The target is a TIGR04076 family protein from Bacillota.

Target sequence: MADIMITAKEVKGHCAAGLKAGDKVVLRGATISLQESDAVCSFAFANLYPAVFAARLGKDLKELGLTTRTVQCIDPGPPYSEGGTVLFEVKII

Starting nanobody, numbered sequentially along the chain: QVQLQESGGGLVQAGGSLRLSCAASGSDFRIPFTDWDRQAPGKQRELVATINDRDKTVYADSVKGRFTISRDNAKNTVYLQMNSLKPEDTAVYYCNADVEDEYGDTYDYWGQGTQVTVSS

Folding the sequences together gives this model.
Amino acid sequence: MADIMITAKEVKGHCAAGLKAGDKVVLRGATISLQESDAVCSFAFANLYPAVFAARLGKDLKELGLTTRTVQCIDPGPPYSEGGTVLFEVKII
Amino acid sequence: QVQLQESGGGLVQAGGSLRLSCAASGSDFRIPFTDWDRQAPGKQRELVATINDRDKTVYADSVKGRFTISRDNAKNTVYLQMNSLKPEDTAVYYCNADVEDEYGDTYDYWGQGTQVTVSS
Repeated sequence: MADIMITAKEVKGHCAAGLKAGDKVVLRGATISLQESDAVCSFAFANLYPAVFAARLGKDLKELGLTTRTVQCIDPGPPYSEGGTVLFEVKII
Repeated sequence: QVQLQESGGGLVQAGGSLRLSCAASGSDFRIPFTDWDRQAPGKQRELVATINDRDKTVYADSVKGRFTISRDNAKNTVYLQMNSLKPEDTAVYYCNADVEDEYGDTYDYWGQGTQVTVSS
């Protein structure tokens, strides 16, 4: 399975996990690489994983309709919550 | 408007070196991170290296120890130094930057790509 870099591309509003644009989550083999990763939002990770797993198996995410290989976190942001929304990009490494 | 200008590709013998540059021009912007990606014929585009505005770097395992990503903030330029090149490094290399304007809105920019060819 391919290794994956997840990048926070955009943070609108307040992210409870403290993510900033450019923050990473790196998957190497069976692990999240703690040395290479920043904070991992537990809610976002569960939401991202279907797309991440498809990419790990060699599926091009553009073929799933994800034209820019991006997926948002679960927080819809204001006015629907008091938090914010993070847009993540998924890349094979 | 921001423009990304790539340079530095070409033909090189195995074991050689090249340095790619990705220069951003324009005004009133910030670049939170810049990626170098590559795509060989018949393969998916893959990340080669990334650097963010806090100097955090991530490399593909296939290039670790051979490639170095760096940035020069005075020139708004990100470099990819490629040493010990192998035929399997042959690909089109793209710079990709996330650009934040003065209002906090972000935009995804890609260079046009530069060919790197490594002959055996």

The structures and outcomes described here are a model's predictions, and none has been checked by experiment.

## Round 1: R54M/D98V

With R54M/D98V in place, the target was predicted to be engaged better than by the starting design. In CDR2, R54 had made a salt bridge to target D23 and a hydrogen bond to the backbone of target A21, while M54 made no lasting contact. In CDR3, V98 lay against target K9 as the aspartate had. Valine may suit the hydrocarbon stem of that lysine, though neither edit was tested alone. The variant became the reference, the design to beat.

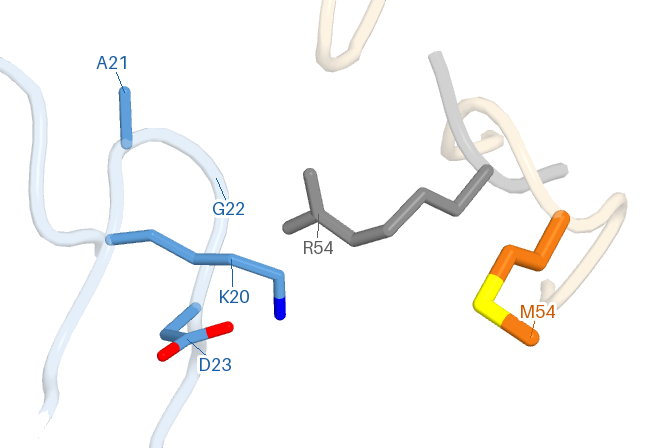
R54M beside target K20, A21, G22 and D23, with the old side chain gray, the new one orange and target residues blue. Here and below, any dashes link polar atoms that lie close in one sampled model; the discussion ignores those that don't recur across predictions.

## Round 2: V58G/D108G

Making V58G/D108G sent predicted binding sharply down. The model could not place the variant with confidence. In the reference, V58 in CDR2 touched target V26 and E36, and D108 in CDR3 formed a salt bridge with target K9. Glycine can supply neither packing nor charge, so either loss could have mattered.

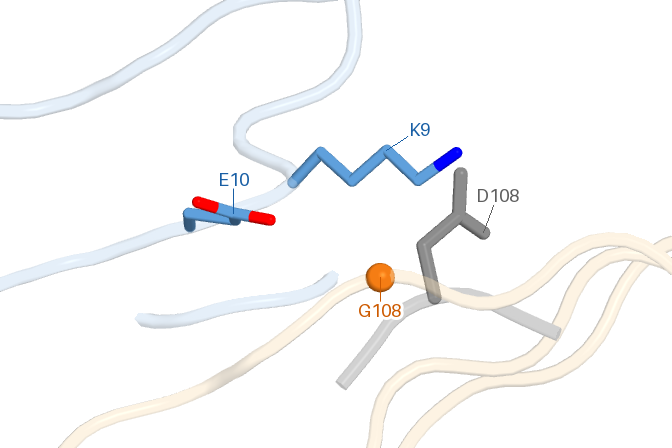
D108G with target K9 and E10.

## Round 3: P32G/T106N

The P32G/T106N variant showed reduced binding in the prediction. P32 in CDR1 had rested on target A21, a contact that glycine gave up. N106 in CDR3 reached that alanine, which T106 had only grazed, but this apparently did not compensate. Replacing proline may also have loosened CDR1.

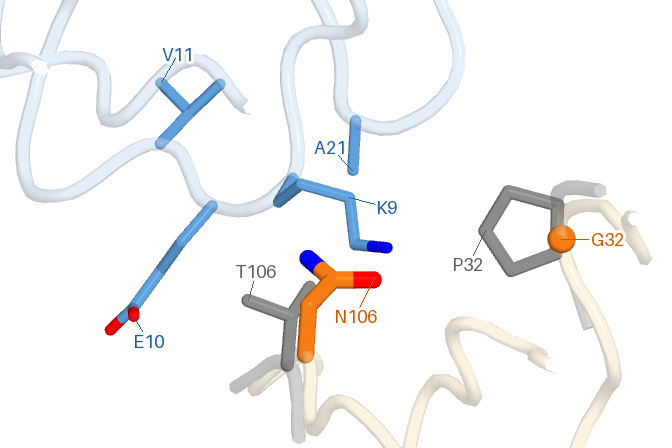
T106N and P32G with target K9, E10, V11 and A21.

## Round 4: P32L/K56A/D108Q

Against the reference, P32L/K56A/D108Q likely lost on binding by a wide margin. No reliable pose emerged. K56 in CDR2 had gripped a target loop, lying against E36, hydrogen bonding to the S37 backbone and pairing with D38. Alanine could not reach that far, and Q108 lacked the charge to pair with target K9. Losing two salt bridges is a plausible cause, though L32 may have contributed.

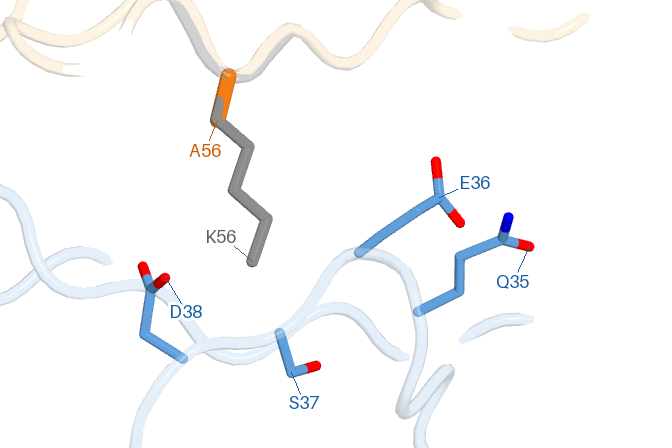
K56A, laid onto the earlier design's pose, with target Q35, E36, S37 and D38.

## Round 5: F33E/T106S

Set against the reference, F33E/T106S was computed to bind far more weakly. F33 in CDR1 had covered target T7, K9 and G22. Glutamate kept the G22 contact and formed a salt bridge with K9, but left T7, while S106 hydrogen bonded to the backbone of target V11. The new polar bonds may have been a poor exchange for a broad aromatic surface.

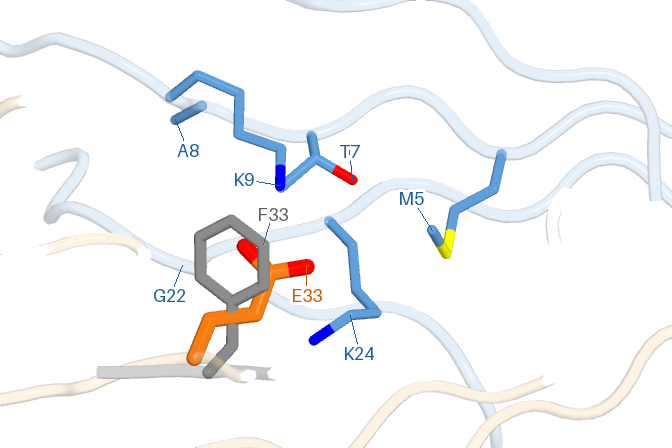
F33E with target T7, K9, G22 and K24.

## Round 6: F33M/V58T

F33M/V58T was expected to lower affinity greatly. It yielded no trustworthy pose, although both edits look mild. Methionine is hydrophobic but lacks a flat ring, and threonine has valine's shape but would bring a hydroxyl toward target V26. Either difference could have been costly.

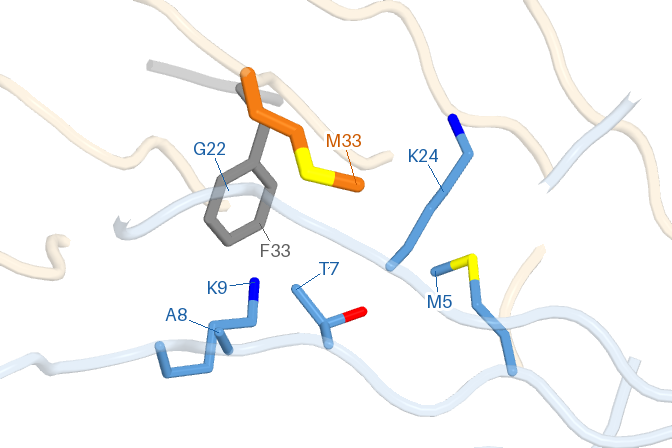
F33M with target T7, K9, G22 and K24.

## Round 7: V58F/T106Y

With V58F/T106Y, modelled engagement of the target was much poorer. Both rings found partners: F58 added target M5 and I93 to valine's contacts, and Y106 lay against target E10 and A21. However, binder K56 lost its hold on target E36 and S37, and the backbone of binder Y59 lost its hydrogen bond to target R28. The extra bulk may have pushed CDR2 out of position.

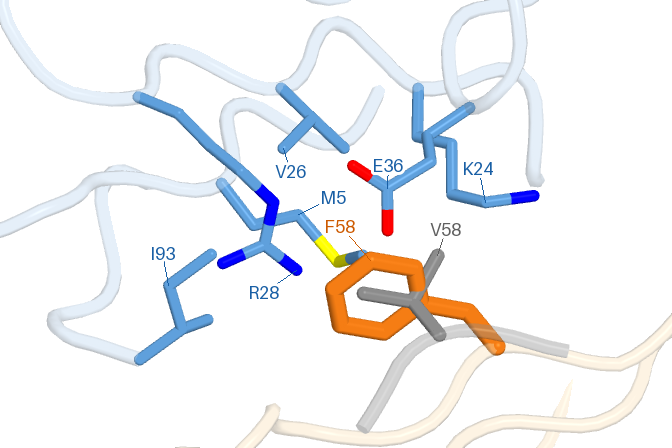
V58F with target M5, V26, R28, E36 and I93.

## Round 8: N96L/D108Q

Predicted binding fell steeply with N96L/D108Q. The pose was too uncertain to read. N96 in CDR3 had hydrogen bonded to target K9 and K91, which leucine's side chain cannot do, and Q108 again removed the charge facing K9. These lysines seem to need polar partners at their tips.

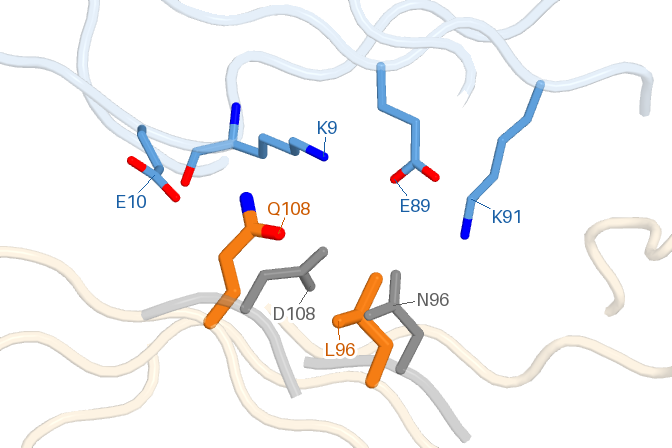
D108Q and N96L with target K9, E10, E89 and K91.

## Round 9: M54R/D55G/V98T

The M54R/D55G/V98T variant showed greatly reduced predicted binding. R54 recovered its salt bridge with target D23, and position 55 made no stable contact before or after. T98 only brushed target K9, where valine had packed, and binder framework residues Q44 and E46 came away from target I92. The restored bridge was apparently worth less than the lost packing, though glycine may also have unsettled CDR2.

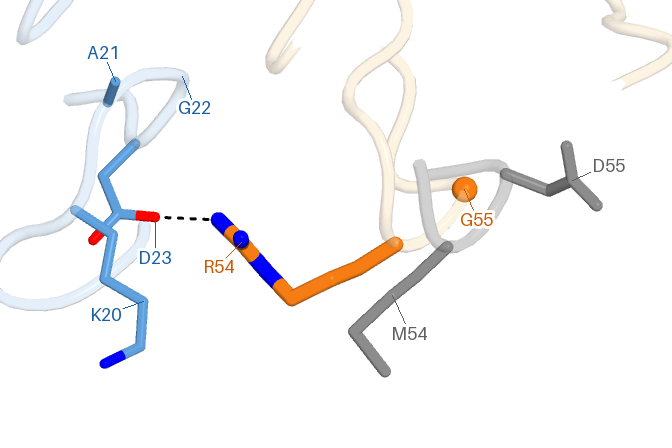
M54R and D55G with target K20, A21, G22 and D23.

## Round 10: T50D/K56N/V58K

T50D/K56N/V58K likely lost heavily to the reference on binding. No dependable pose was found for this reworked CDR2. T50 had touched target M5 and K24, and V58 had touched target V26, so the edits put two charges by a largely nonpolar patch. N56 also gave up the charge that paired with target D38.

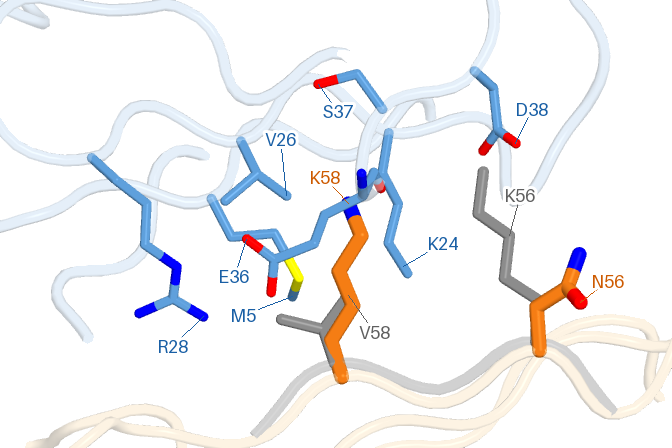
V58K and K56N, laid onto the earlier design's pose, with target M5, V26, E36 and D38.

## Round 11: P32K/F33Q/V58I

Compared with the reference, the computed binding of P32K/F33Q/V58I was inferior. K32 hardly reached target A21, and Q33 traded the ring's packing for a hydrogen bond to target K24. I58 touched target K24 and E36, where valine had touched V26 and E36. Thinner packing by CDR1 is a plausible cause, but the three effects could not be separated.

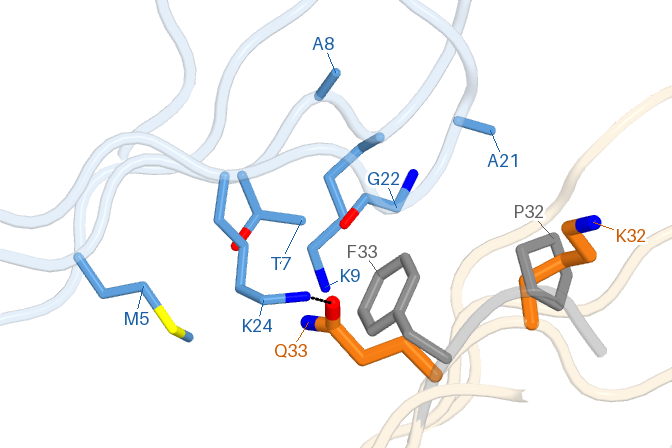
F33Q and P32K with target T7, K9, A21, G22 and K24.

## Round 12: T50V/V98I

T50V/V98I was expected to weaken affinity severely. The model settled on no convincing pose. Position 50 lost its hydroxyl beside target M5 and K24, and position 98 gained one carbon beside target K9. The earlier contacts do not explain so large an effect from such small changes.

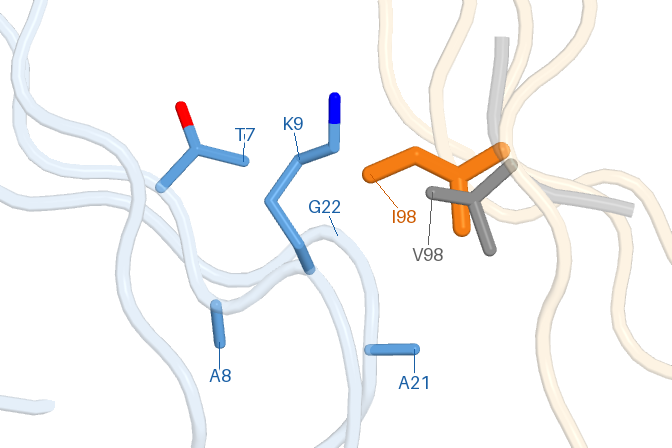
V98I with target T7, K9, A21 and G22.

## Round 13: F33Y/V58I

With F33Y/V58I in place, the target was predicted to be engaged better than by the reference. Y33 kept a ring on target T7 and G22, though it no longer packed against K9. I58 retained target V26 and E36 and added K24. Since V58I also appeared in round 11, the contrast suggests that the accompanying CDR1 edits decided the difference. Both edits were carried into the new reference.

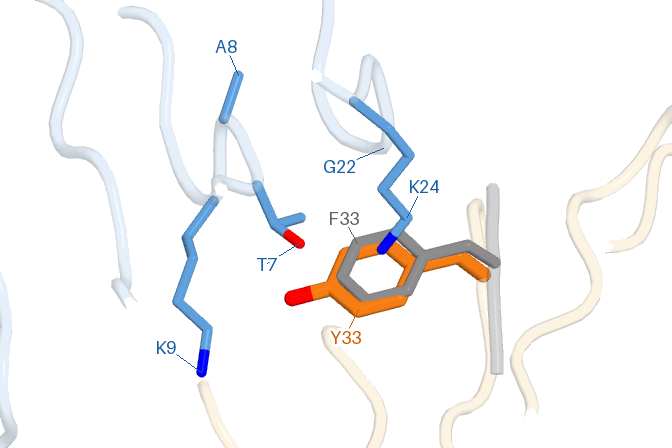
F33Y with target T7, K9, G22 and K24.

## Round 14: D35Y/Y59R/V98Y

Making D35Y/Y59R/V98Y drove modelled binding far down. The variant could not be placed reliably. D35 in CDR1 had formed salt bridges with target K24 and K91, which tyrosine cannot replace. R59 would add positive charge near target R28, and Y98 would need much more room beside target K9.

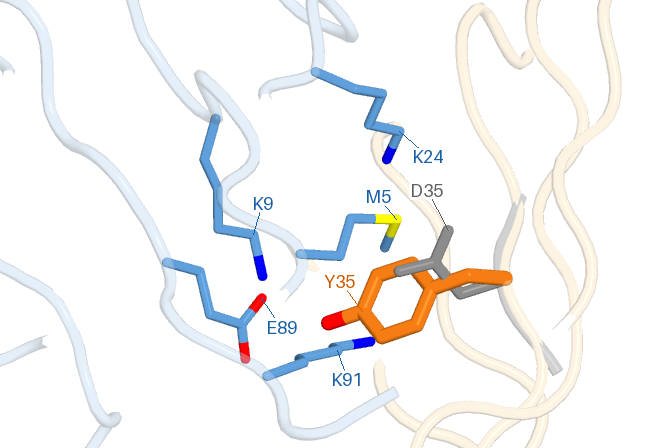
D35Y, laid onto the earlier design's pose, with target K9, K24, E89 and K91.

## Round 15: D35K/K56Q

The D35K/K56Q variant showed much weaker predicted binding. It also adopted a different pose. K35, now carrying the same charge as its former lysine partners, paired with target E36 near R28. Q56 touched target G22 and made a hydrogen bond to target D38 in place of the salt bridge. The original charges probably helped set the binder's orientation.

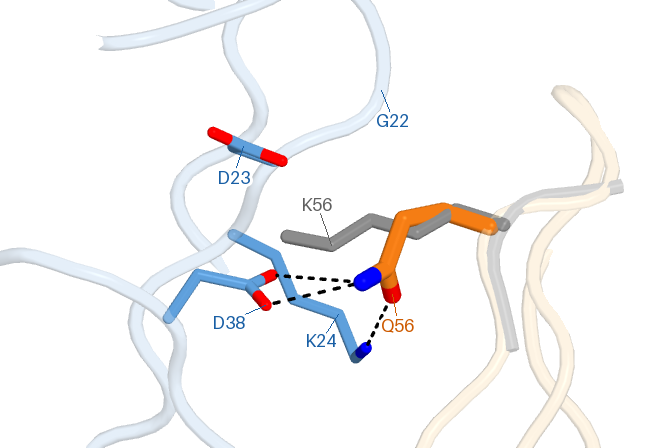
K56Q, with the old binder laid onto the new pose, beside target G22, D23, K24 and D38.

## Round 16: P32V/T50S/V98L

Against the reference, P32V/T50S/V98L likely won on binding. V32 and S50 touched the target more lightly than their predecessors, but L98 reached target A21 as well as K9. Binder Y33 gained a hydrogen bond to target K9 and packing on K24, and binder I58 exchanged target E36 for M5. The smaller serine may have let its neighbors settle closer, although no edit can take sole credit. This variant became the reference.

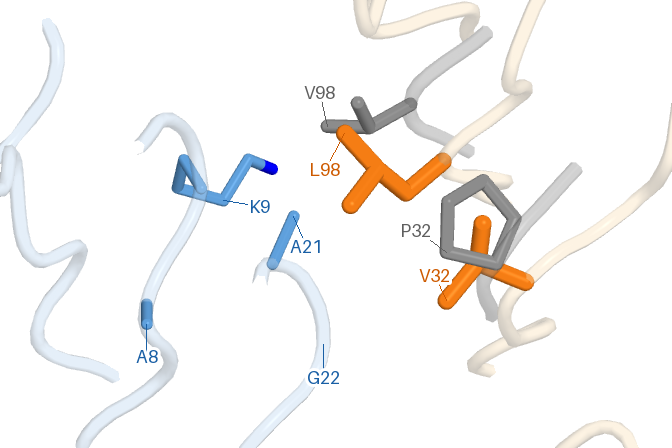
V98L and P32V with target A8, K9, A21 and G22.

## Round 17: Y33R/Y59L/L98F

Set beside the new reference, Y33R/Y59L/L98F was computed to be far inferior in binding. R33 formed a salt bridge with target D38, but lost target T7 and K9 and put its charge near target K24. F98 spread onto target T7 and G22, and L59 kept the backbone bond to target R28. Repulsion at position 33 or crowding at 98 may have outweighed the added contacts.

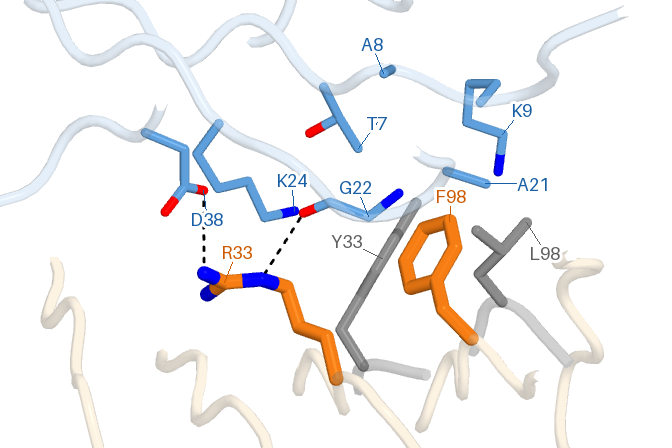
Y33R and L98F with target T7, K9, A21, G22, K24 and D38.

## Round 18: K56R/L98T

K56R/L98T was expected to cut affinity sharply. It gave no credible pose. Arginine kept the positive charge, but its broader tip may not fit the target's E36 to D38 loop as lysine did. Threonine was shorter and more polar than the leucine that had spanned target K9 and A21, so either edit could be responsible.

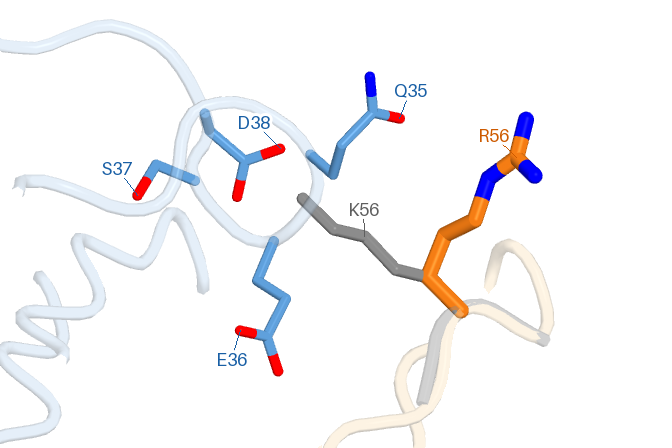
K56R, laid onto the earlier design's pose, with target Q35, E36, S37 and D38.

## Round 19: S50T/I58V

With S50T/I58V, which restored two starting residues, the target was predicted to be engaged less well. T50 regained packing on target M5 and K24, but V58 kept only V26 of isoleucine's three partners. Binder Y33 lost its contacts with target K9 and K24, and binder D35 lost its salt bridge to K24. This supports the idea that S50 and I58 together let CDR1 sit closer.

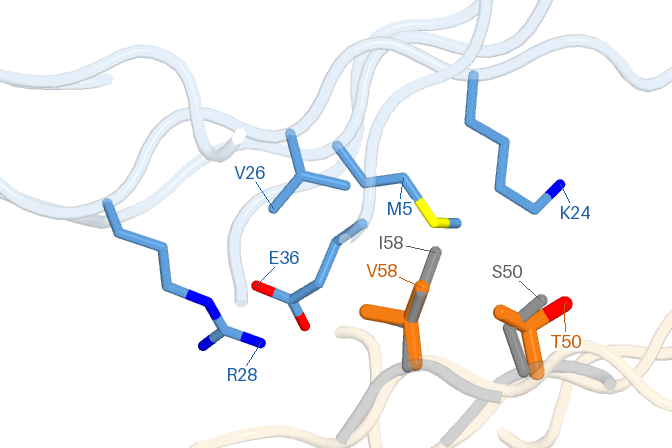
I58V and S50T with target M5, K24, V26, R28 and E36.

## What the predictions favor

The best design came from round 16. It carried P32V/F33Y/T50S/R54M/V58I/D98L and was predicted to bind far better than the start, in a confidently modelled pose.

Final sequence: QVQLQESGGGLVQAGGSLRLSCAASGSDFRIVYTDWDRQAPGKQRELVASINDMDKTIYADSVKGRFTISRDNAKNTVYLQMNSLKPEDTAVYYCNALVEDEYGDTYDYWGQGTQVTVSS

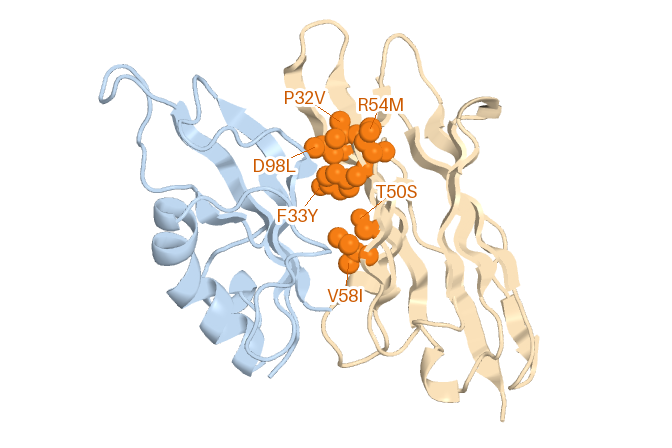
The final complex, with the target pale blue, the binder pale orange and side chains that differ from the start as orange spheres.

The predictions favor polar partners for the target's lysines: binder D35 for K24 and K91, D37 and N96 for K91, and D108 for K9. They also favor lysine at binder position 56, facing target D38. Every variant that changed 35, 56, 96 or 108 fared far worse, though always with more than one edit. The binder framework supplied further contacts, with L47 on target M5, I92 and I93, and D61 paired with target R28.

Among these charges, the predictions favor closely fitted packing: an aromatic ring at binder position 33 over target T7 and G22, isoleucine at 58 on target M5, K24 and V26 with a small serine at 50, and leucine at 98 on target K9 and A21. They argue against charge at 33, against glycine, polar residues or a ring at 58, and against threonine or a ring at 98. They also warn against adding contacts at the expense of existing ones, since several variants gained a salt bridge or more packing and were still predicted to bind far worse.